The target is a DUF2442 domain-containing protein from Sulfobacillus thermosulfidooxidans.

Target sequence: MIPTVVQVYAQQNYLIVQFDDGKIVRWDASALRQIGGVFTKLQDDRVFVEELTVLNGSVAWSRDFDPDHCIDLDPLRLYTEGEIINVTKEPDSE

Starting binder sequence: NPPPELKRYRLIVTAELDGKTRTFRYNLLMTPEGDKFNLLDPESLDGGDPNDVWHRLEVIAPGRFRLTIGRVTFPDIKLSDFERLN

Backbone model:
């Protein structure tokens, strides 16, 4: 099963990623921001924070919400590598 | 530069969670039609970690939203419920 991202936002160099099964992870984007290449624009905090969105169940950075013009991350990678955040309420599973 | 047509919106919501009243501020970059948005970091106005609870904002139709905070659902938030900042 590939997890589906339903919400994302940034805190400092971390992504807070919420999945449709109720799991929330905190994923360290510091290394991603330093890779270079297509990821170089993520060094700009305005891009990293303000272009961050969910496209097709994935975390993405996009200026126009077009999946063909975005940087995106594999949801499974975020799901498995992220640090689980302890929440006080159970979300709905859909 | 920010994408064309995105405007800054703010929503302040109070929910009762586990017998305590919590107030959150949501900042968005959103199309004027209210059909696509980027959620900026939610803020807890009561001084807590906003990540202690689940926050989900869904576009149900252009300008219509469902907001879930923990187990509390606001099923019919409209674009007019947001304050447009620019």

All structures and binding outcomes described here are computed predictions, not measurements.

The first mutant changes the binder's P to E at position 3 and V to A at position 13, and is predicted to bind better. E3 keeps proline's packing against target R63 and adds a salt bridge, while position 13 makes no steady contact with either side chain. Binder N38 also trades a hydrogen bond with target T53 for bonds to the backbone of E51 and L52. The charge pairing may help, though neither mutation is tested alone. This becomes the working design.

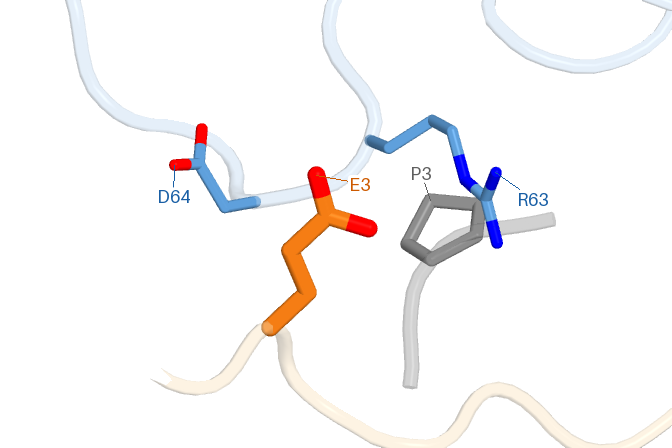
P to E at position 3 near target R63 and D64, with the old side chain gray, the new one orange and target residues blue. Dashes in these pictures mark polar contacts in a single prediction; the text goes by what most predictions agree on, which may be fewer bonds.

Changing H to F at position 55 and R to A at position 56 gives much worse predicted binding, with no reliable placement on the target. In this binder strand, H55 makes a backbone hydrogen bond to target Q18, and R56 lies against V6. Alanine lacks arginine's reach, but either mutation could be responsible, and both are dropped.

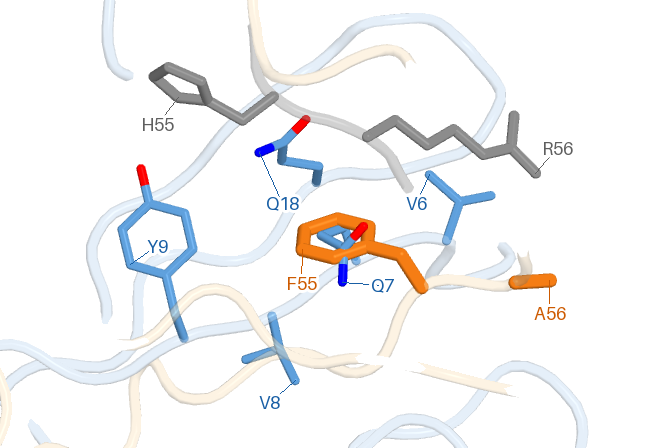
H to F at position 55 and R to A at position 56, overlaid on the working design's pose near target V6, Q7 and Q18.

With N to L at position 38, the binder is predicted to bind much worse and has no dependable pose. The strand residue N38 nestles against target E50, E51, L52 and F65, hydrogen bonding to the backbone of E51 and L52. Leucine is similar in size but has no amide, suggesting that this site needs polar bonding as well as shape.

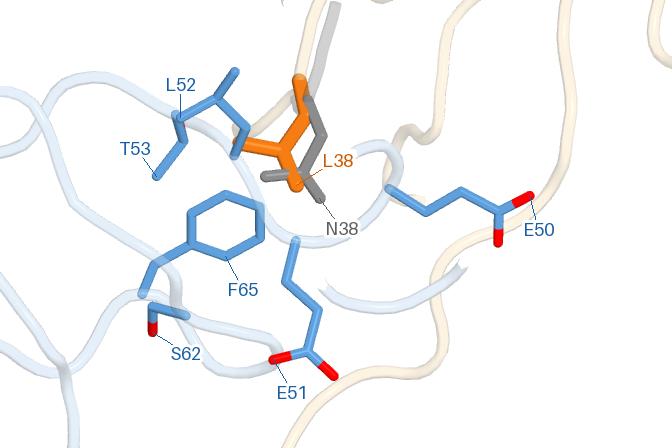
N to L at position 38, overlaid on the working design's pose near target E50, E51, L52 and F65.

A mutant with N to T at position 38 and N to V at position 51 is also predicted to bind much worse, without a settled pose. Threonine is polar but may be too short to replace N38. Valine cannot reproduce the side-chain hydrogen bonding of N51, a loop residue that bonds to target Y9 and Q11. Both asparagines stay.

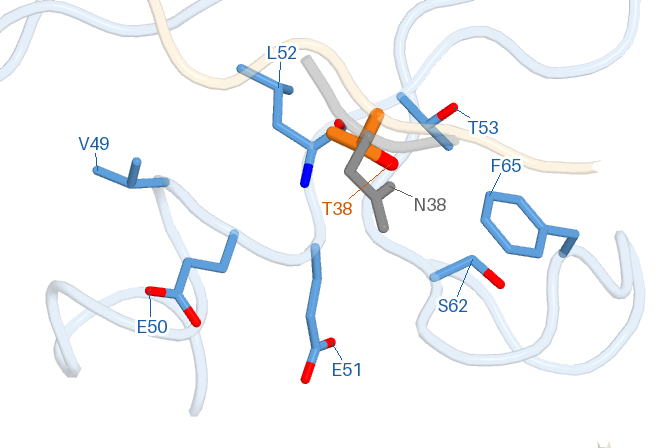
N to T at position 38, overlaid on the working design's pose near target E50 to T53.

Replacing R with D at position 71 leaves predicted binding about the same. In its loop, R71 rests on target E90 and P91 and forms a salt bridge with E90, whereas D71 leans on K89. The target offers both charges here, which may explain the tolerance. The working design keeps R71.

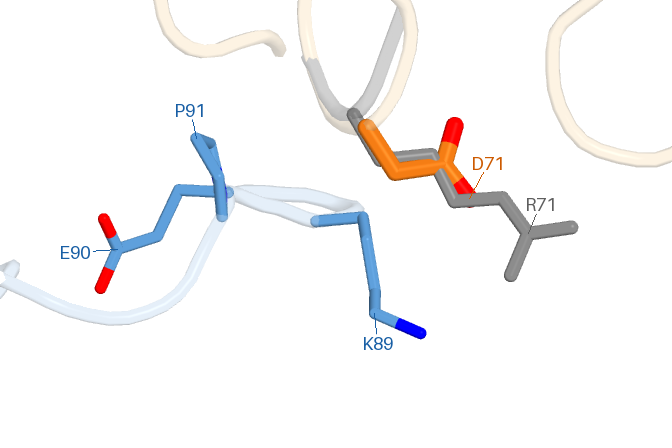
R to D at position 71 beside target K89, E90 and P91.

The loop mutations P to V at position 42 and D to L at position 52 make the predicted binding much worse, and no trustworthy complex emerges. In the working design, P42 sits on target Y9, and D52 pairs backbone to backbone with T88. Losing proline's rigid ring or placing a hydrophobic side chain at 52 could each disturb the loop.

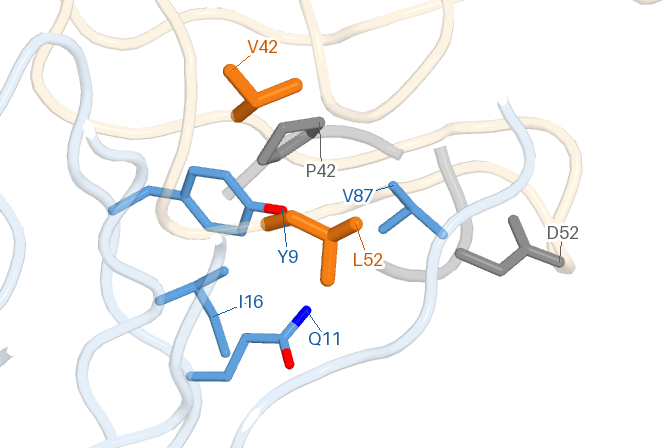
P to V at position 42 and D to L at position 52, overlaid on the working design's pose near target Y9, Q11 and V87.

Predicted binding is essentially unchanged by P to A at position 4 with D to N at position 52, and neither is kept. Packing on target D64 and the backbone bond to T88, respectively, fade to glancing contacts. Binder E3 also loses its salt bridge, and N38 returns to T53 from the E51 and L52 backbone, so the contacts gained in the first mutant do not appear individually essential.

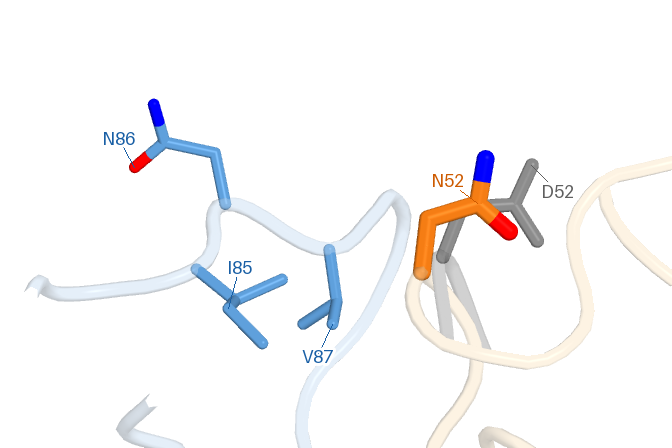
D to N at position 52 beside target I85, N86 and V87.

The mutant with L to Y at position 57 is predicted to bind worse. Either residue makes the strand's backbone hydrogen bond to target Q7, so the larger ring adds no direct contact. Binder N38 loses its hold on target E50 and E51, which may reflect an indirect disturbance, but the local contacts do not explain the decline.

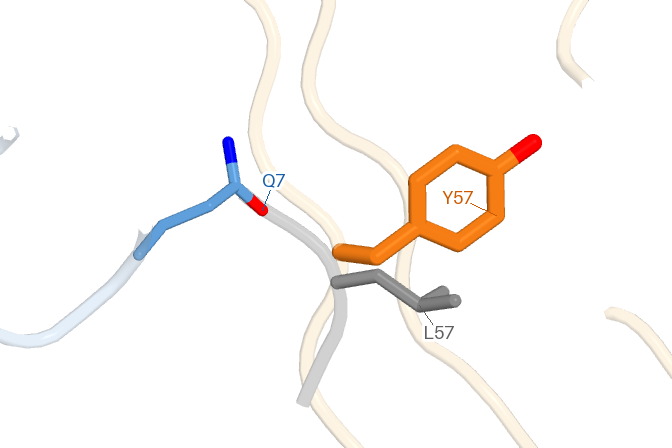
L to Y at position 57 beside target Q7.

Combining P to E at position 32 with W to F at position 54 yields a mutant predicted to bind better. Position 32 stays clear of the target. F54 keeps tryptophan's contacts with target V6, Q18, G22 and I24 and adds T88, so the smaller ring plausibly fits this patch better, although its effect is not isolated. The gain comes despite a lost salt bridge between binder R8 and target E50. Both mutations enter the working design.

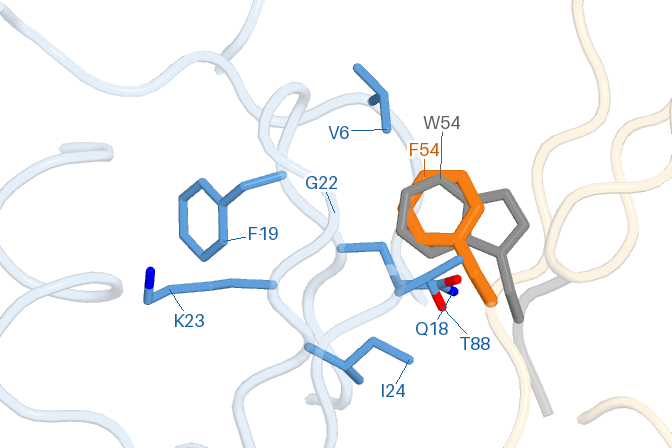
W to F at position 54 among target V6, Q18, G22, I24 and T88.

With D to P at position 41, the binder is predicted to bind better. Aspartate's hydrogen bond to target Q11 disappears, and proline only brushes Y9, A10 and V49, so direct contacts do not account for the gain. Proline may stiffen the loop in a useful shape, and nearby binder N38 regains a bond to the target's E51 backbone. P41 is carried forward.

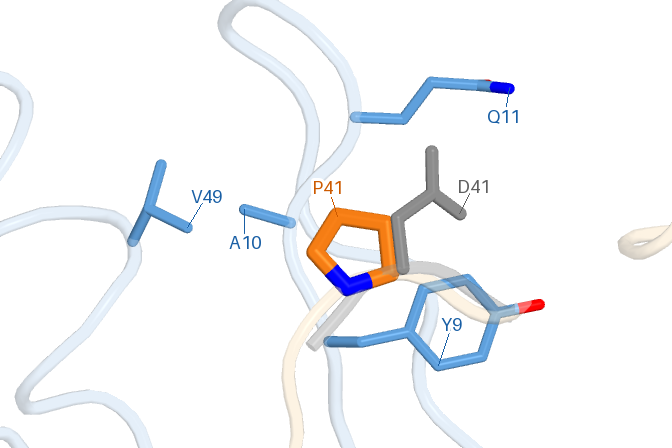
D to P at position 41 near target Y9, A10, Q11 and V49.

Changing N to Y at position 38 makes predicted binding much worse and leaves the pose uncertain. In the working design, N38 now bonds to the backbone of target E50, E51 and L52. Tyrosine's hydroxyl sits at the end of a bulky ring, so it probably cannot substitute for the compact amide, any more than leucine can.

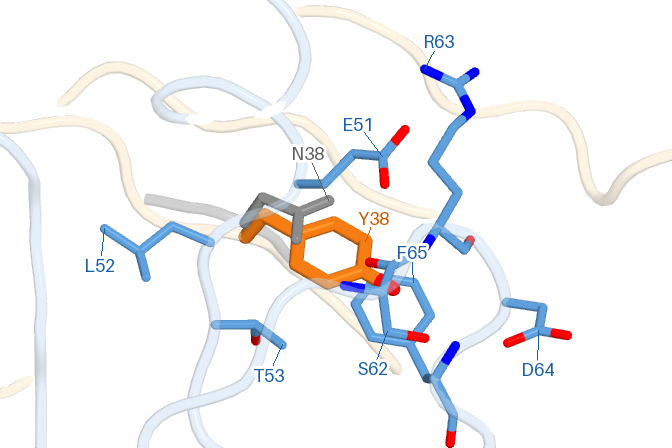
N to Y at position 38, overlaid on the working design's pose near target E51, L52, T53 and F65.

A binder carrying F to S at position 37 and F to T at position 54 is predicted to bind much worse. The strand's backbone hydrogen bond from position 37 to target T53 is lost. At position 54, threonine reaches target I24 and N86 but gives up V6, Q18, G22 and T88. Either missing ring could matter, and both phenylalanines are retained.

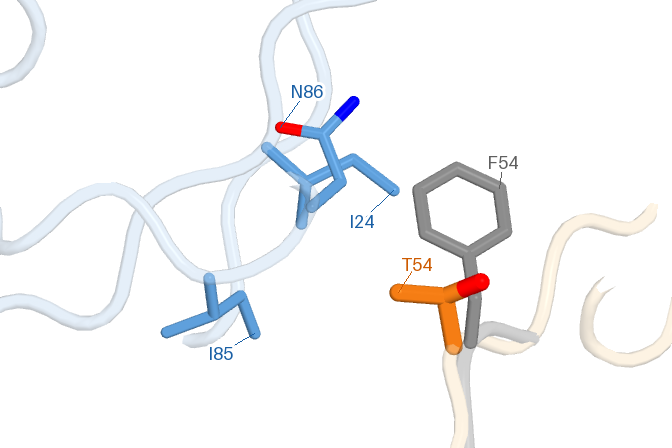
F to T at position 54 near target I24, I85 and N86, with the earlier binder overlaid on the mutant's pose.

Much worse binding is predicted for L to F at position 6 with F to H at position 54. F6 keeps the loop's contact with target F65 and adds R63. H54 touches target I24 and forms a backbone bond with V87, but leaves the rest of phenylalanine's patch. A smaller, polar ring may suit that surface poorly, though F6 could also contribute.

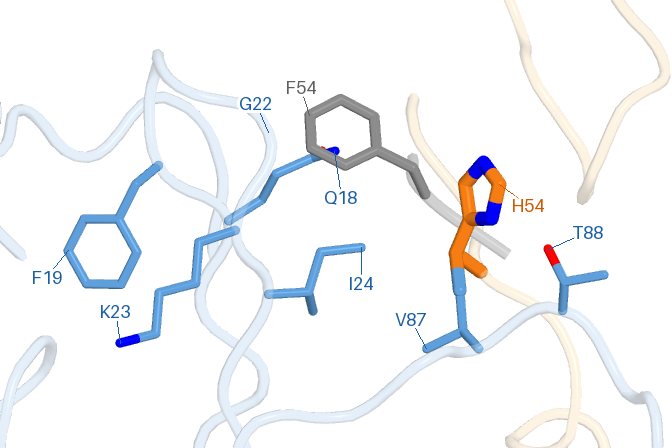
F to H at position 54 near target Q18, G22, I24 and V87.

The mutant with L to K at position 6 and H to Y at position 55 is predicted to bind much worse. K6 still lies on target F65 and bonds to the R63 backbone, while position 55 moves from target Y9 to Q7. The whole binder shifts, and its N51 loses target Q11 and I16. A new hydrogen bond apparently does not offset these losses.

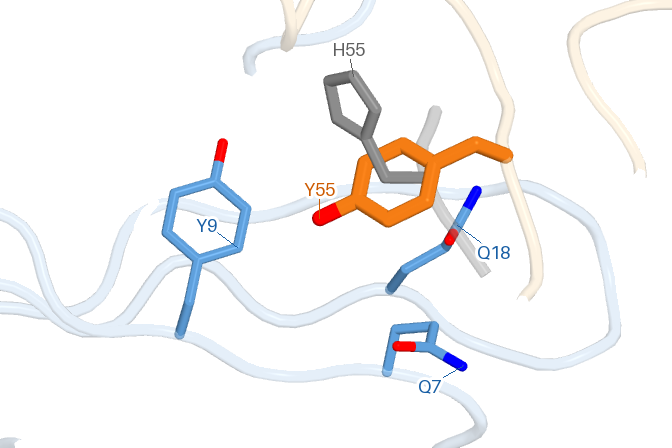
H to Y at position 55 near target Q7, Y9 and Q18.

Pairing F to N at position 54 with H to Y at position 55 likewise gives much worse predicted binding. Y55 keeps target Y9 and gains backbone bonds to Q7 and Q18, but N54 holds only I24 and N86, much as threonine does. This fits a need for a hydrophobic ring at 54, although tyrosine at 55 remains a possible cause.

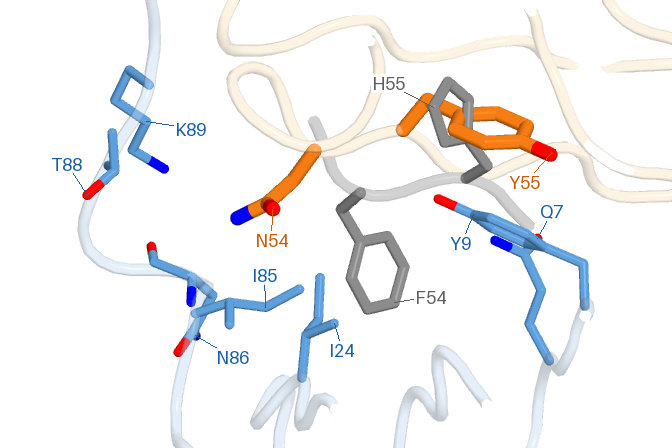
F to N at position 54 and H to Y at position 55 near target Q7, Y9, I24 and N86.

After L to E at position 40, the binder is predicted to bind much worse. The loop leucine covers target V49 and E50. Glutamate still touches V49 but brings a negative charge close to E50, so repulsion and the loss of hydrophobic packing are likely causes. L40 stays.

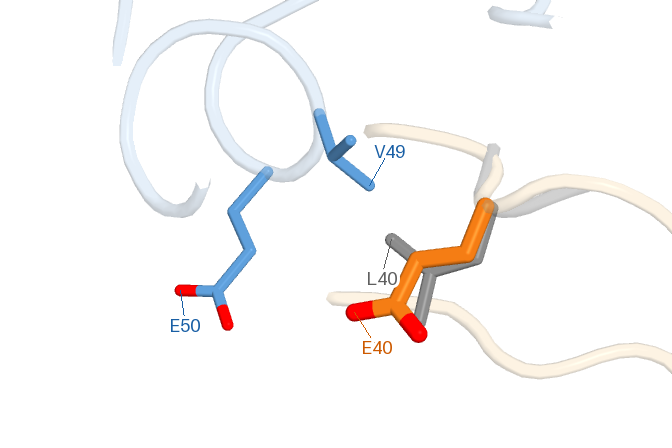
L to E at position 40 beside target V49 and E50.

Mutating P to K at position 42 and V to A at position 53 produces much worse predicted binding and no credible pose. Binder V53 only grazes target Q18, I24 and N86, whereas P42 rests on Y9. As with valine at 42, the loss of proline is a reasonable suspect, but it is never tested alone.

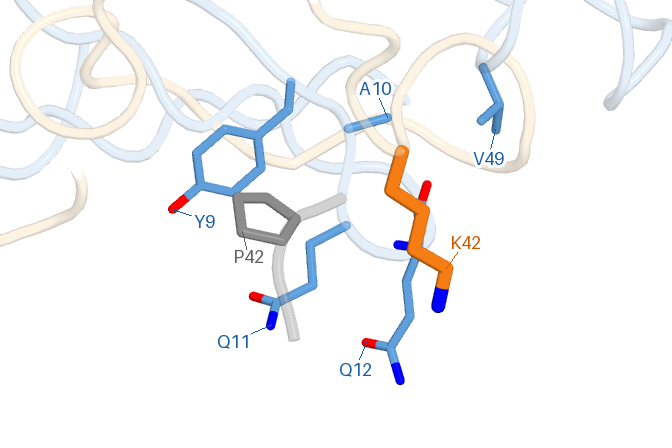
P to K at position 42, overlaid on the working design's pose near target Y9, A10 and Q11.

With N to W at position 1 and R to Q at position 8, the mutant is predicted to bind worse. The original residues only skim target D64 and E50, respectively, and their replacements make no steady contact. Removing a positive charge near E50 may matter, and binder N38 and N51 lose hydrogen bonds to target E50 and Q11, but the cause is unclear.

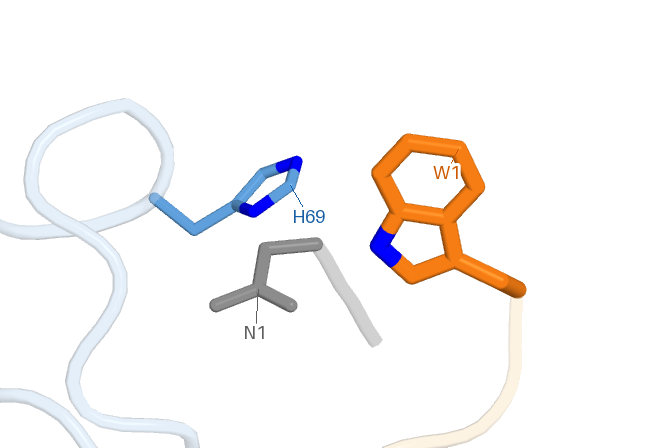
N to W at position 1 with target H69, the earlier binder overlaid on the mutant's pose.

The best design overall is the working design, carrying E3, A13, E32, P41 and F54. It is predicted to bind much better than the starting binder, with a confidently modelled interface.

Final binder sequence: NPEPELKRYRLIATAELDGKTRTFRYNLLMTEEGDKFNLLPPESLDGGDPNDVFHRLEVIAPGRFRLTIGRVTFPDIKLSDFERLN

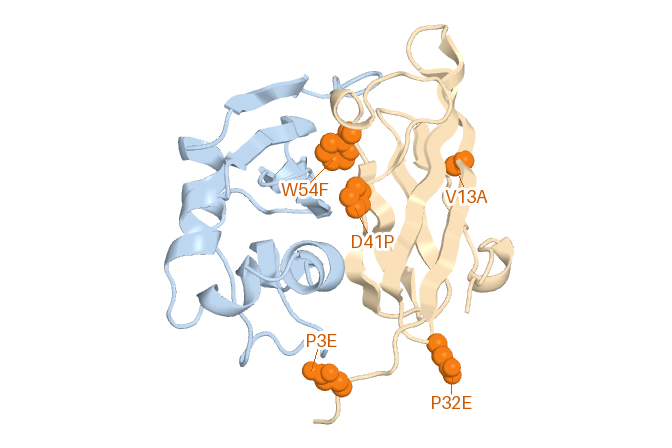
The final complex, with the target pale blue, the binder pale orange and the side chains that differ from the start shown as orange spheres.

For this target, the predictions favor a compact amide at binder position 38 to bond with the backbone of target E50 to L52, and a hydrophobic side chain at 40 over V49 and E50. They favor proline at 41 and, on evidence from paired mutations, phenylalanine at 54 on the patch around target V6 and I24. Leucine is preferred to tyrosine at 57. Less certain are P42 and H55 against target Y9, N51 bonding to Y9 and Q11, F37 beside T53, L6 on F65 and an acidic residue at 3 beside R63. Position 71 tolerates either charge. The predictions argue against hydrophobic or bulky replacements at 38, a negative charge at 40, small or polar residues at 54, and added contacts that come at the expense of this central fit.